The surface this binder covers, on a 2'-5' RNA ligase family protein from Bacillaceae, combines strands bearing hydrophobic side chains with loops rich in polar and aromatic ones. The binder is a helical miniprotein of 72 residues. Every structure and outcome here is a computer prediction, not a measurement.

Target sequence: MNYFIGIVPPEIYKQRIVRFQQQWRNNKLPNIVEPHITLKAQGGLLLDLRWLEKVVDCCKDIETFQLTLDKADFFGDDVLFLHVKSEEILQLHKKIVHAVAPTDQLIEQYMELEKYVPHLTLGQSHWGLSRDELKEMYGSINKNLELFQPFSVDYLRIYRETEANHYTTYRDLYLKNASP

Starting binder: DEERLYRIVMKILKEAAKKGFKNPKDAMKYAKKLAKEFAGDDDELTKEAYSSFQAMFFNSQFYYRFMESLKD

Predicted starting complex, target first:
């Protein structure tokens, strides 16, 4: 059982992303997890939840902010993603990682801190897509420019793995000055 | 023991990279086999090792890095 922390697009935006993903019948990612931007990977998020209070305390002083999904790109041949533009997300990532205080080995294992690249994954070959299908998705994304809209980050979502490769909401942590 | 789990996960990564796979499903099947092999008769450690490896594959940056290592 694992935890991770992510940033979630607004519901209407999530629905648009899922509809785009579902145009490829072999894309299993929408059945694994909702569209999200990983903020803190699983490393150091132990089952005893001792990190949770530290993360909650960290969030009390973090203002809501805007972020932009900028452009489609690939990690190699196997992952299609949307770039995230936000100076705030990089600083927030560092704050959360330091609050959790994982070992240096876990930071390296999960590519955190200096190696962290914020992104929203649209598809990857691990989740059922061929490299050719990923290229088709890439060519199609320009016709769906509405996916590049900015949005407000009002809360962070803690995800819990309820079954193997199936993550659902464990808890939402609202940022300072977020509207209920 | 967290250190023991970490060592097993890193062994799985090294052995899977040496094996070289074109198909990520085959890489995951091999990782599951190695989790059992390296954890011995400890079923809970086997589950945790495989779960940790899956969590790393869930991270798209790590998955990319792993798939690139299989080409070498």
């Amino acid at each position: 059982m694992n935890y991770f922390i992510g940033i979630v697009p607004p519901e209407i935006y999530k629905q648009r992303i899922v509809r785009f993903q579902q145009q490829w019948r072999n894309n299993k990612l929408p059945n694994i997890v909702e569209p999200h931007i990983t903020l803190k990977a699983q490393g150091g998020l132990l089952l005893d939840l001792r990190w949770l209070e530290k993360v909650v305390d960290c969030c009390k002083d973090i203002e809501t902010f805007q972020l932009t999904l900028d452009k489609a790109d690939f990690f190699g041949d196997d992952v299609l993603f949307l770039h995230v533009k936000s100076e705030e997300i990089l600083q927030l990532h560092k704050k959360i990682v330091h609050a959790v205080a994982p070992t240096d080995q876990l930071i390296e294992q999960y590519m955190e801190l200096e190696k962290y690249v914020p992104h929203l994954t649209l598809g990857q070959s691990h989740w059922g897509l061929s490299r050719d299908e990923l290229k088709e998705m890439y060519g199609s994304i320009n016709k769906n420019l509405e996916l590049f809209q900015p949005f407000s980050v009002d809360y962070l979502r803690i995800y819990r793995e309820t079954e193997a490769n199936h993550y659902t909401t464990y808890r939402d942590l609202y940022l300072k000055n977020a509207s209920p | 023991d967290e250190e023991r789990l970490y060592r097993i996960v890193m062994k799985i990564l090294k052995e899977a990279a040496k094996k070289g796979f074109k198909n990520p499903k085959d890489a995951m099947k091999y990782a599951k086999k190695l989790a059992k092999e390296f954890a011995g008769d400890d079923d809970e450690l086997t589950k945790e090792a495989y779960s940790s490896f899956q969590a790393m594959f869930f991270n798209s940056q790590f998955y990319y890095r792993f798939m690139e290592s299989l080409k070498d």

Each mutant is built from and compared with the reference, the best design so far. All substitutions are in the binder.

## Y64N

What happens if a ring becomes a small amide? Y64, in helix 4, rests against target F75 and G76. Y64N ranks about level with the reference and is not kept. Asparagine still touches F75 and hydrogen-bonds to the G76 backbone, perhaps compensating for the ring.

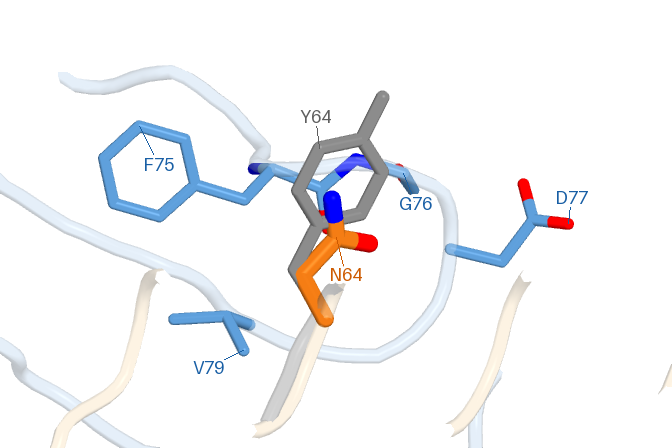
Y64N beside target F75 and G76, with the old side chain gray, the new one orange and target residues blue. In every panel, a dashed line is a polar contact in that particular model; the description keeps to bonds found in a majority of the models.

## F58T+M67Y

How do two nonpolar positions take to hydroxyl groups? F58, in helix 3, nestles among target F4, I32, V33 and Y167, while M67, in helix 4, meets target D78. The predicted effect is negative. T58 hydrogen-bonds to target Q42 but keeps only Y167 of its old partners, and Y67 finds no lasting contact. Lost hydrophobic packing is plausibly to blame, though neither substitution is tested alone.

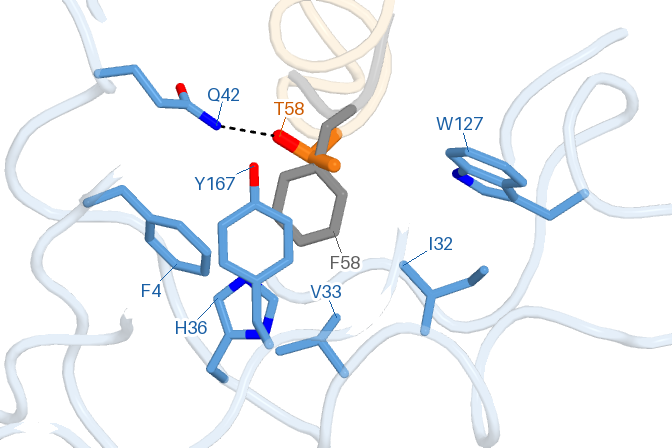
F58T among target F4, I32, V33, Q42 and Y167.

## Y63H+K71F

Can helix 4 take two different rings? Y63 lies against target V79, Q124 and H126, hydrogen-bonding to S125 and the H126 backbone. K71 forms a salt bridge with target D77. This mutant is far less likely to bind, by the model, which cannot place it reliably. Histidine's shorter reach or the missing charge could be responsible.

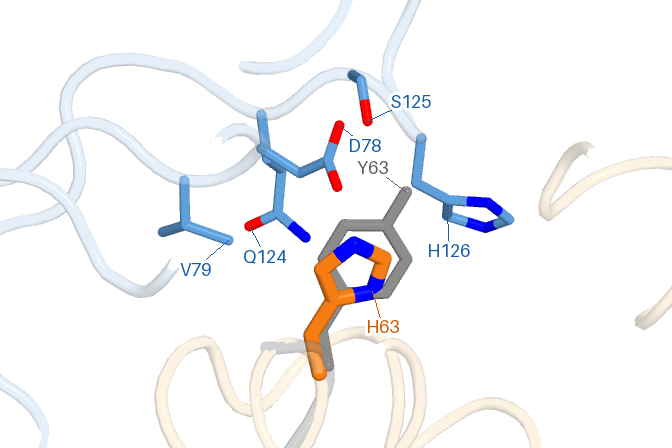
Y63H with target V79, Q124, S125 and H126.

## E68R

Does reversing a charge in helix 4 matter? E68 only grazes target G76. The predicted effect is negligible, and the reference stays. Arginine makes no persistent contact, suggesting this position is peripheral.

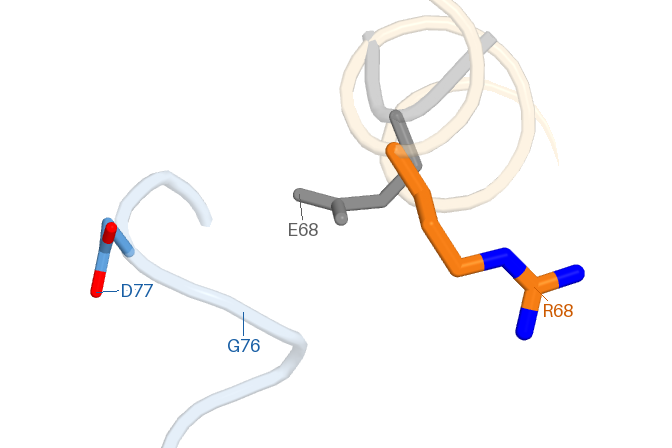
E68R near target G76 and D77.

## V9A+R65P

What do alanine in helix 1 and proline in helix 4 do? V9 brushes target Q109, while R65 pairs with target E108 and leans on M111. The mutant ranks lower. A9 has no stable contact, and P65 hardly reaches M111. The lost salt bridge may explain this, as may proline's tendency to disrupt helices.

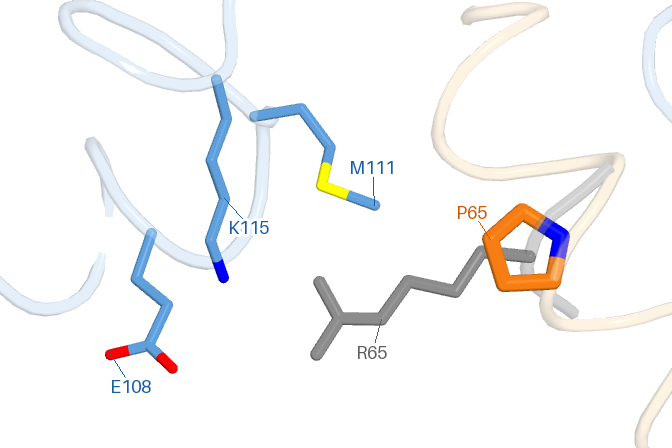
R65P with target E108, M111 and K115.

## K25Q+F57L

What comes of removing a charge and a ring? K25, in helix 2, sits near the like charge of target K28. F57, in helix 3, touches target H126 and hydrogen-bonds through its backbone to Q124. The ranking is essentially unchanged, and neither substitution is kept. Q25 has no steady partner, and L57 loses H126 but retains the backbone bond. The ring may be dispensable, unless the two changes offset each other.

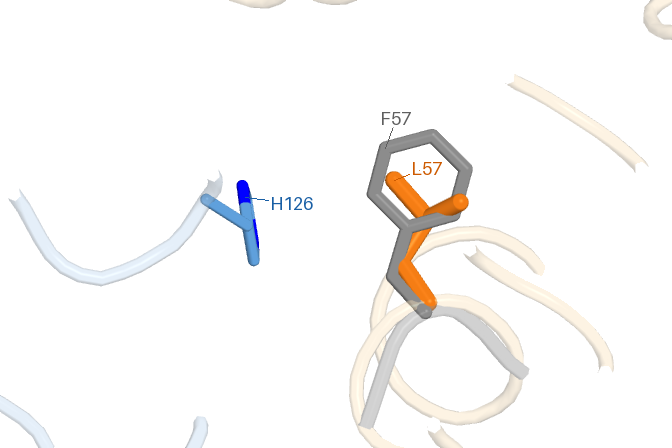
F57L beside target H126.

## Q54I+Q61R

How does replacing two glutamines play out? Q54, in helix 3, skims target A164 and N165. Q61, in helix 4, packs against target F75, M111 and V117 and hydrogen-bonds to the K115 and V117 backbones. The predicted effect is positive, and this mutant becomes the reference. I54 just brushes target H126. R61 loses the V117 hydrogen bond but keeps the rest and adds target H119. Arginine's longer reach may help, although the credit cannot be divided.

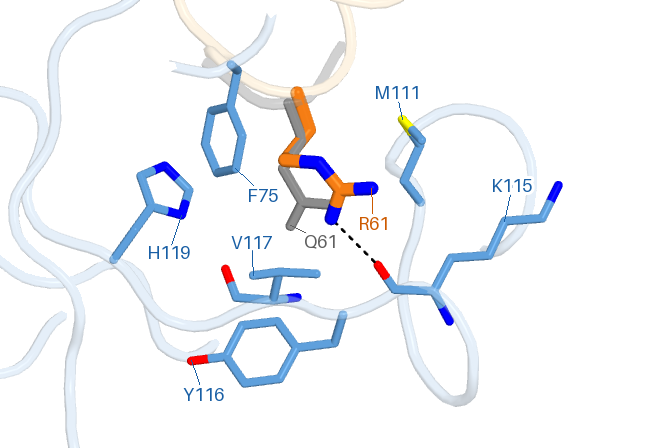
Q61R among target F75, M111, K115, V117 and H119.

## V9L+R65A

What if position 9 grows while 65 shrinks? V9 still skims target Q109, and R65 holds target E108 and M111. By the model, this mutant is less likely to bind. L9 adds little, while A65 loses the salt bridge and most M111 contact. Alanine suits helices, so the missing arginine is the simplest explanation for both position 65 mutants, though each also changes V9.

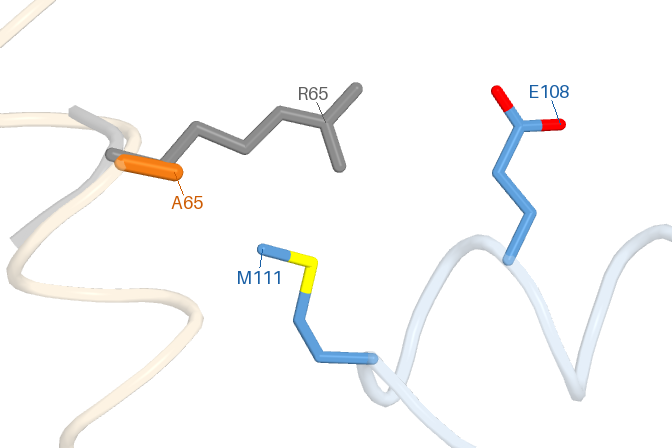
R65A with target E108 and M111.

## S60L+R61K

Can the start of helix 4 accept leucine and lysine? S60 touches target V79 and hydrogen-bonds to T121 and Q124. R61 spans target F75, M111, V117 and H119. The mutant ranks far lower, with no trustworthy binding arrangement. Leucine may crowd a site suited to a small hydroxyl, or lysine may poorly imitate arginine.

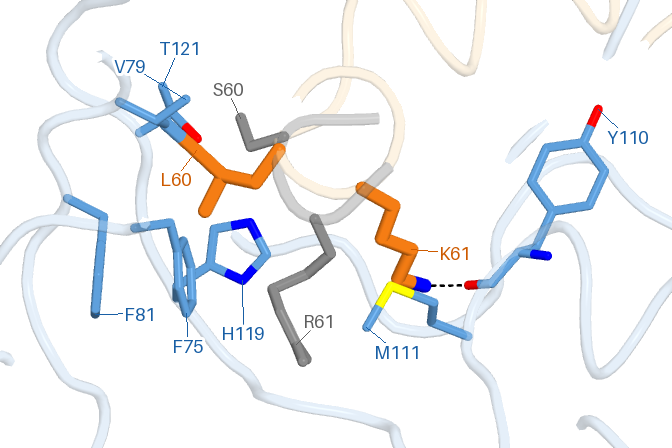
S60L+R61K near target F75, V79, M111, H119 and T121.

## N59P+Y63D

What about proline in a loop and an acid just beyond it? N59, between helices 3 and 4, lightly touches target A41 and Y110. Y63 engages target D78, V79 and Q124 through H126. The predicted effect is strongly negative, and the model finds no convincing placement. Aspartate lacks the ring and could repel D78, while proline may distort the turn. Both Y63 replacements fare badly, but neither comes alone.

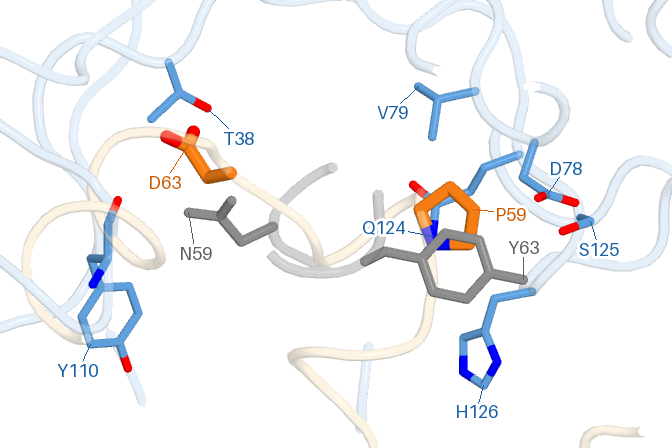
N59P+Y63D overlaid near target D78, V79, Y110 and Q124 through H126.

## R61I

Can a purely hydrophobic residue serve at 61? Besides its packing, R61 hydrogen-bonds to the target K115 backbone. This mutant is much less likely to bind, by the model. Isoleucine keeps target F75, M111 and H119 but loses V117 and the hydrogen bond, and binder R65 loses its salt bridge. The site seems to need length and a polar tip, which glutamine also offers.

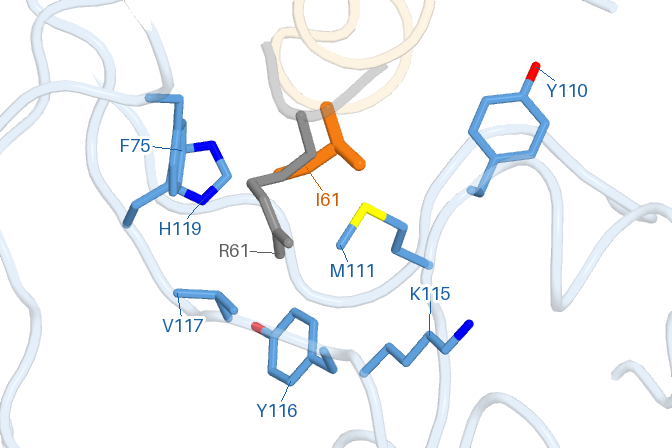
R61I among target F75, M111, K115, V117 and H119.

## I54D

How does an acid fare at 54? I54 makes only glancing contact with target H126. The mutant ranks far higher and becomes the reference, retaining R61. D54 hydrogen-bonds to target H126 and N165 and packs against W127 and N165. A short carboxylate apparently suits these hydrogen-bond donors. Helix 1 contacts shift too, with binder E2 gaining target L46 and L47 while binder Y6 loses target Q105 and Q109.

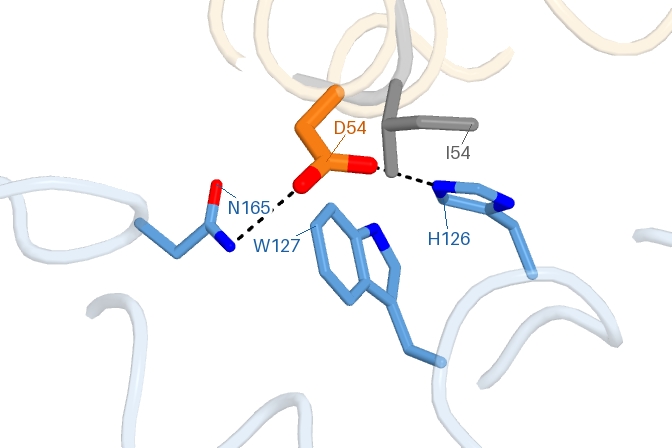
I54D overlaid near target H126, W127 and N165.

## E3K

Does a charge reversal in helix 1 register? E3 has no consistent target partner. The predicted effect is negative. K3 has no partner either, and although neighboring binder E2 loses target L46, the contacts offer no clear explanation.

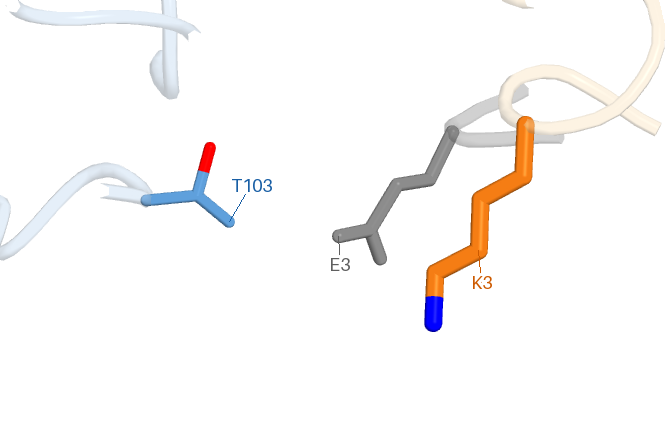
E3K with target T103.

## E2R+F57Y

What follows from another charge reversal plus a hydroxyl? E2 lies against target L46 and L47, hydrogen-bonding to the L47 backbone, and F57 meets target Q124 and H126. The mutant ranks much lower. R2 scarcely touches L46. Y57 keeps the old contacts and adds a backbone bond to target W127, but binder D54 loses its H126 bond and W127 packing. Either loss, at E2 or D54, could matter.

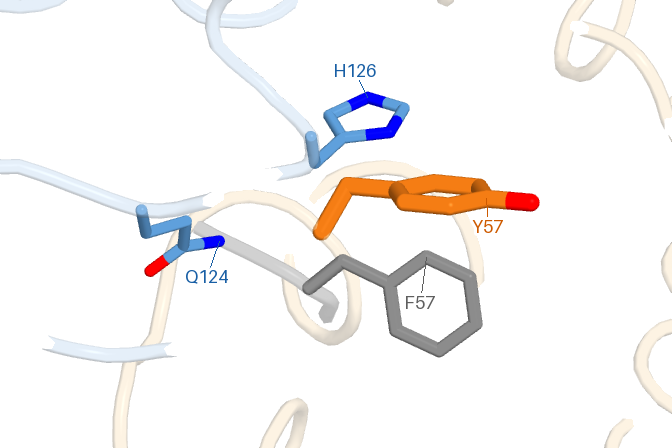
F57Y beside target Q124 and H126.

## K71R

Are two positive side chains interchangeable? K71, late in helix 4, pairs with target D77. The predicted effect is sharply negative. Arginine hardly touches D77, and binder D54 loses packing against target N165. The salt bridge may depend on lysine's geometry as well as its charge.

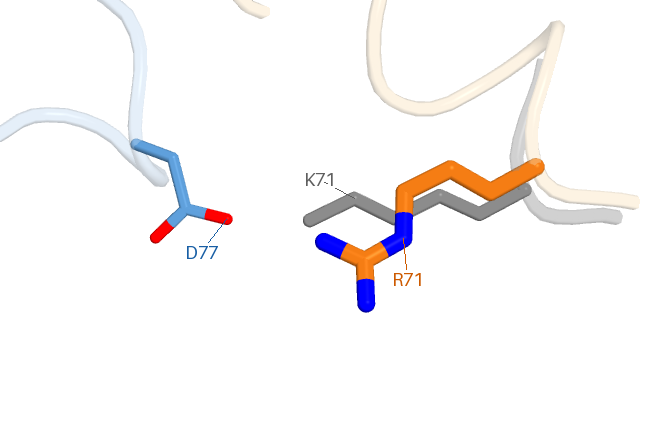
K71R beside target D77.

## M56L

What does branching do at 56? M56, in helix 3, grazes target Y110. By the model, this mutant is far less likely to bind. Leucine packs better against Y110, but binder D54 loses packing against target W127 and N165, and binder E2 loses target L46. The less flexible side chain may nudge the binder away from more valuable contacts.

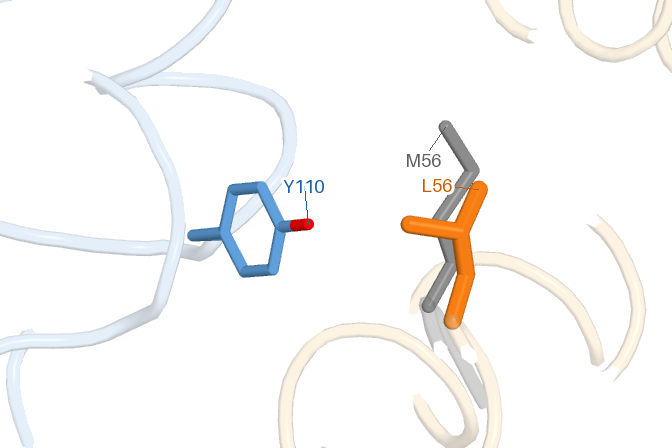
M56L beside target Y110.

## What this target wants

The best design carries Q54D+Q61R relative to the start. It ranks far higher, and its interface is modelled with confidence.

Final binder: DEERLYRIVMKILKEAAKKGFKNPKDAMKYAKKLAKEFAGDDDELTKEAYSSFDAMFFNSRFYYRFMESLKD

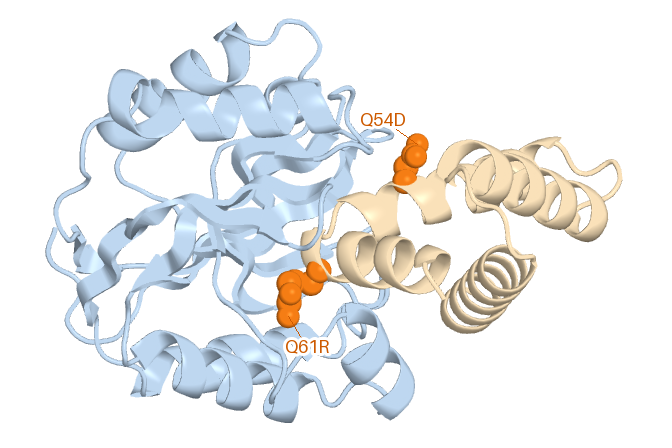
The final complex, with the target pale blue, the binder pale orange and changed side chains as orange spheres.

The predictions favor an interface carried by binder helices 3 and 4. The clearest preferences come from single substitutions: aspartate at 54 for target H126 and N165, a long, polar-tipped arginine at 61 reaching the target K115 backbone, lysine at 71 for target D77, and methionine over leucine at 56.

Paired substitutions suggest, less firmly, keeping F58 in the hydrophobic patch around target F4 and I32, a small hydroxyl at 60 for target T121, tyrosine at 63 along target Q124 through H126, and arginine at 65 for target E108. Positions 64 and 68 look more tolerant.

The model argues against positive charges at 2 and 3, prolines at 59 and 65, and isoleucine at 61, with only 3 and 61 tested alone. Even conservative swaps deserve caution, since a contact gained locally can come with others lost across the interface.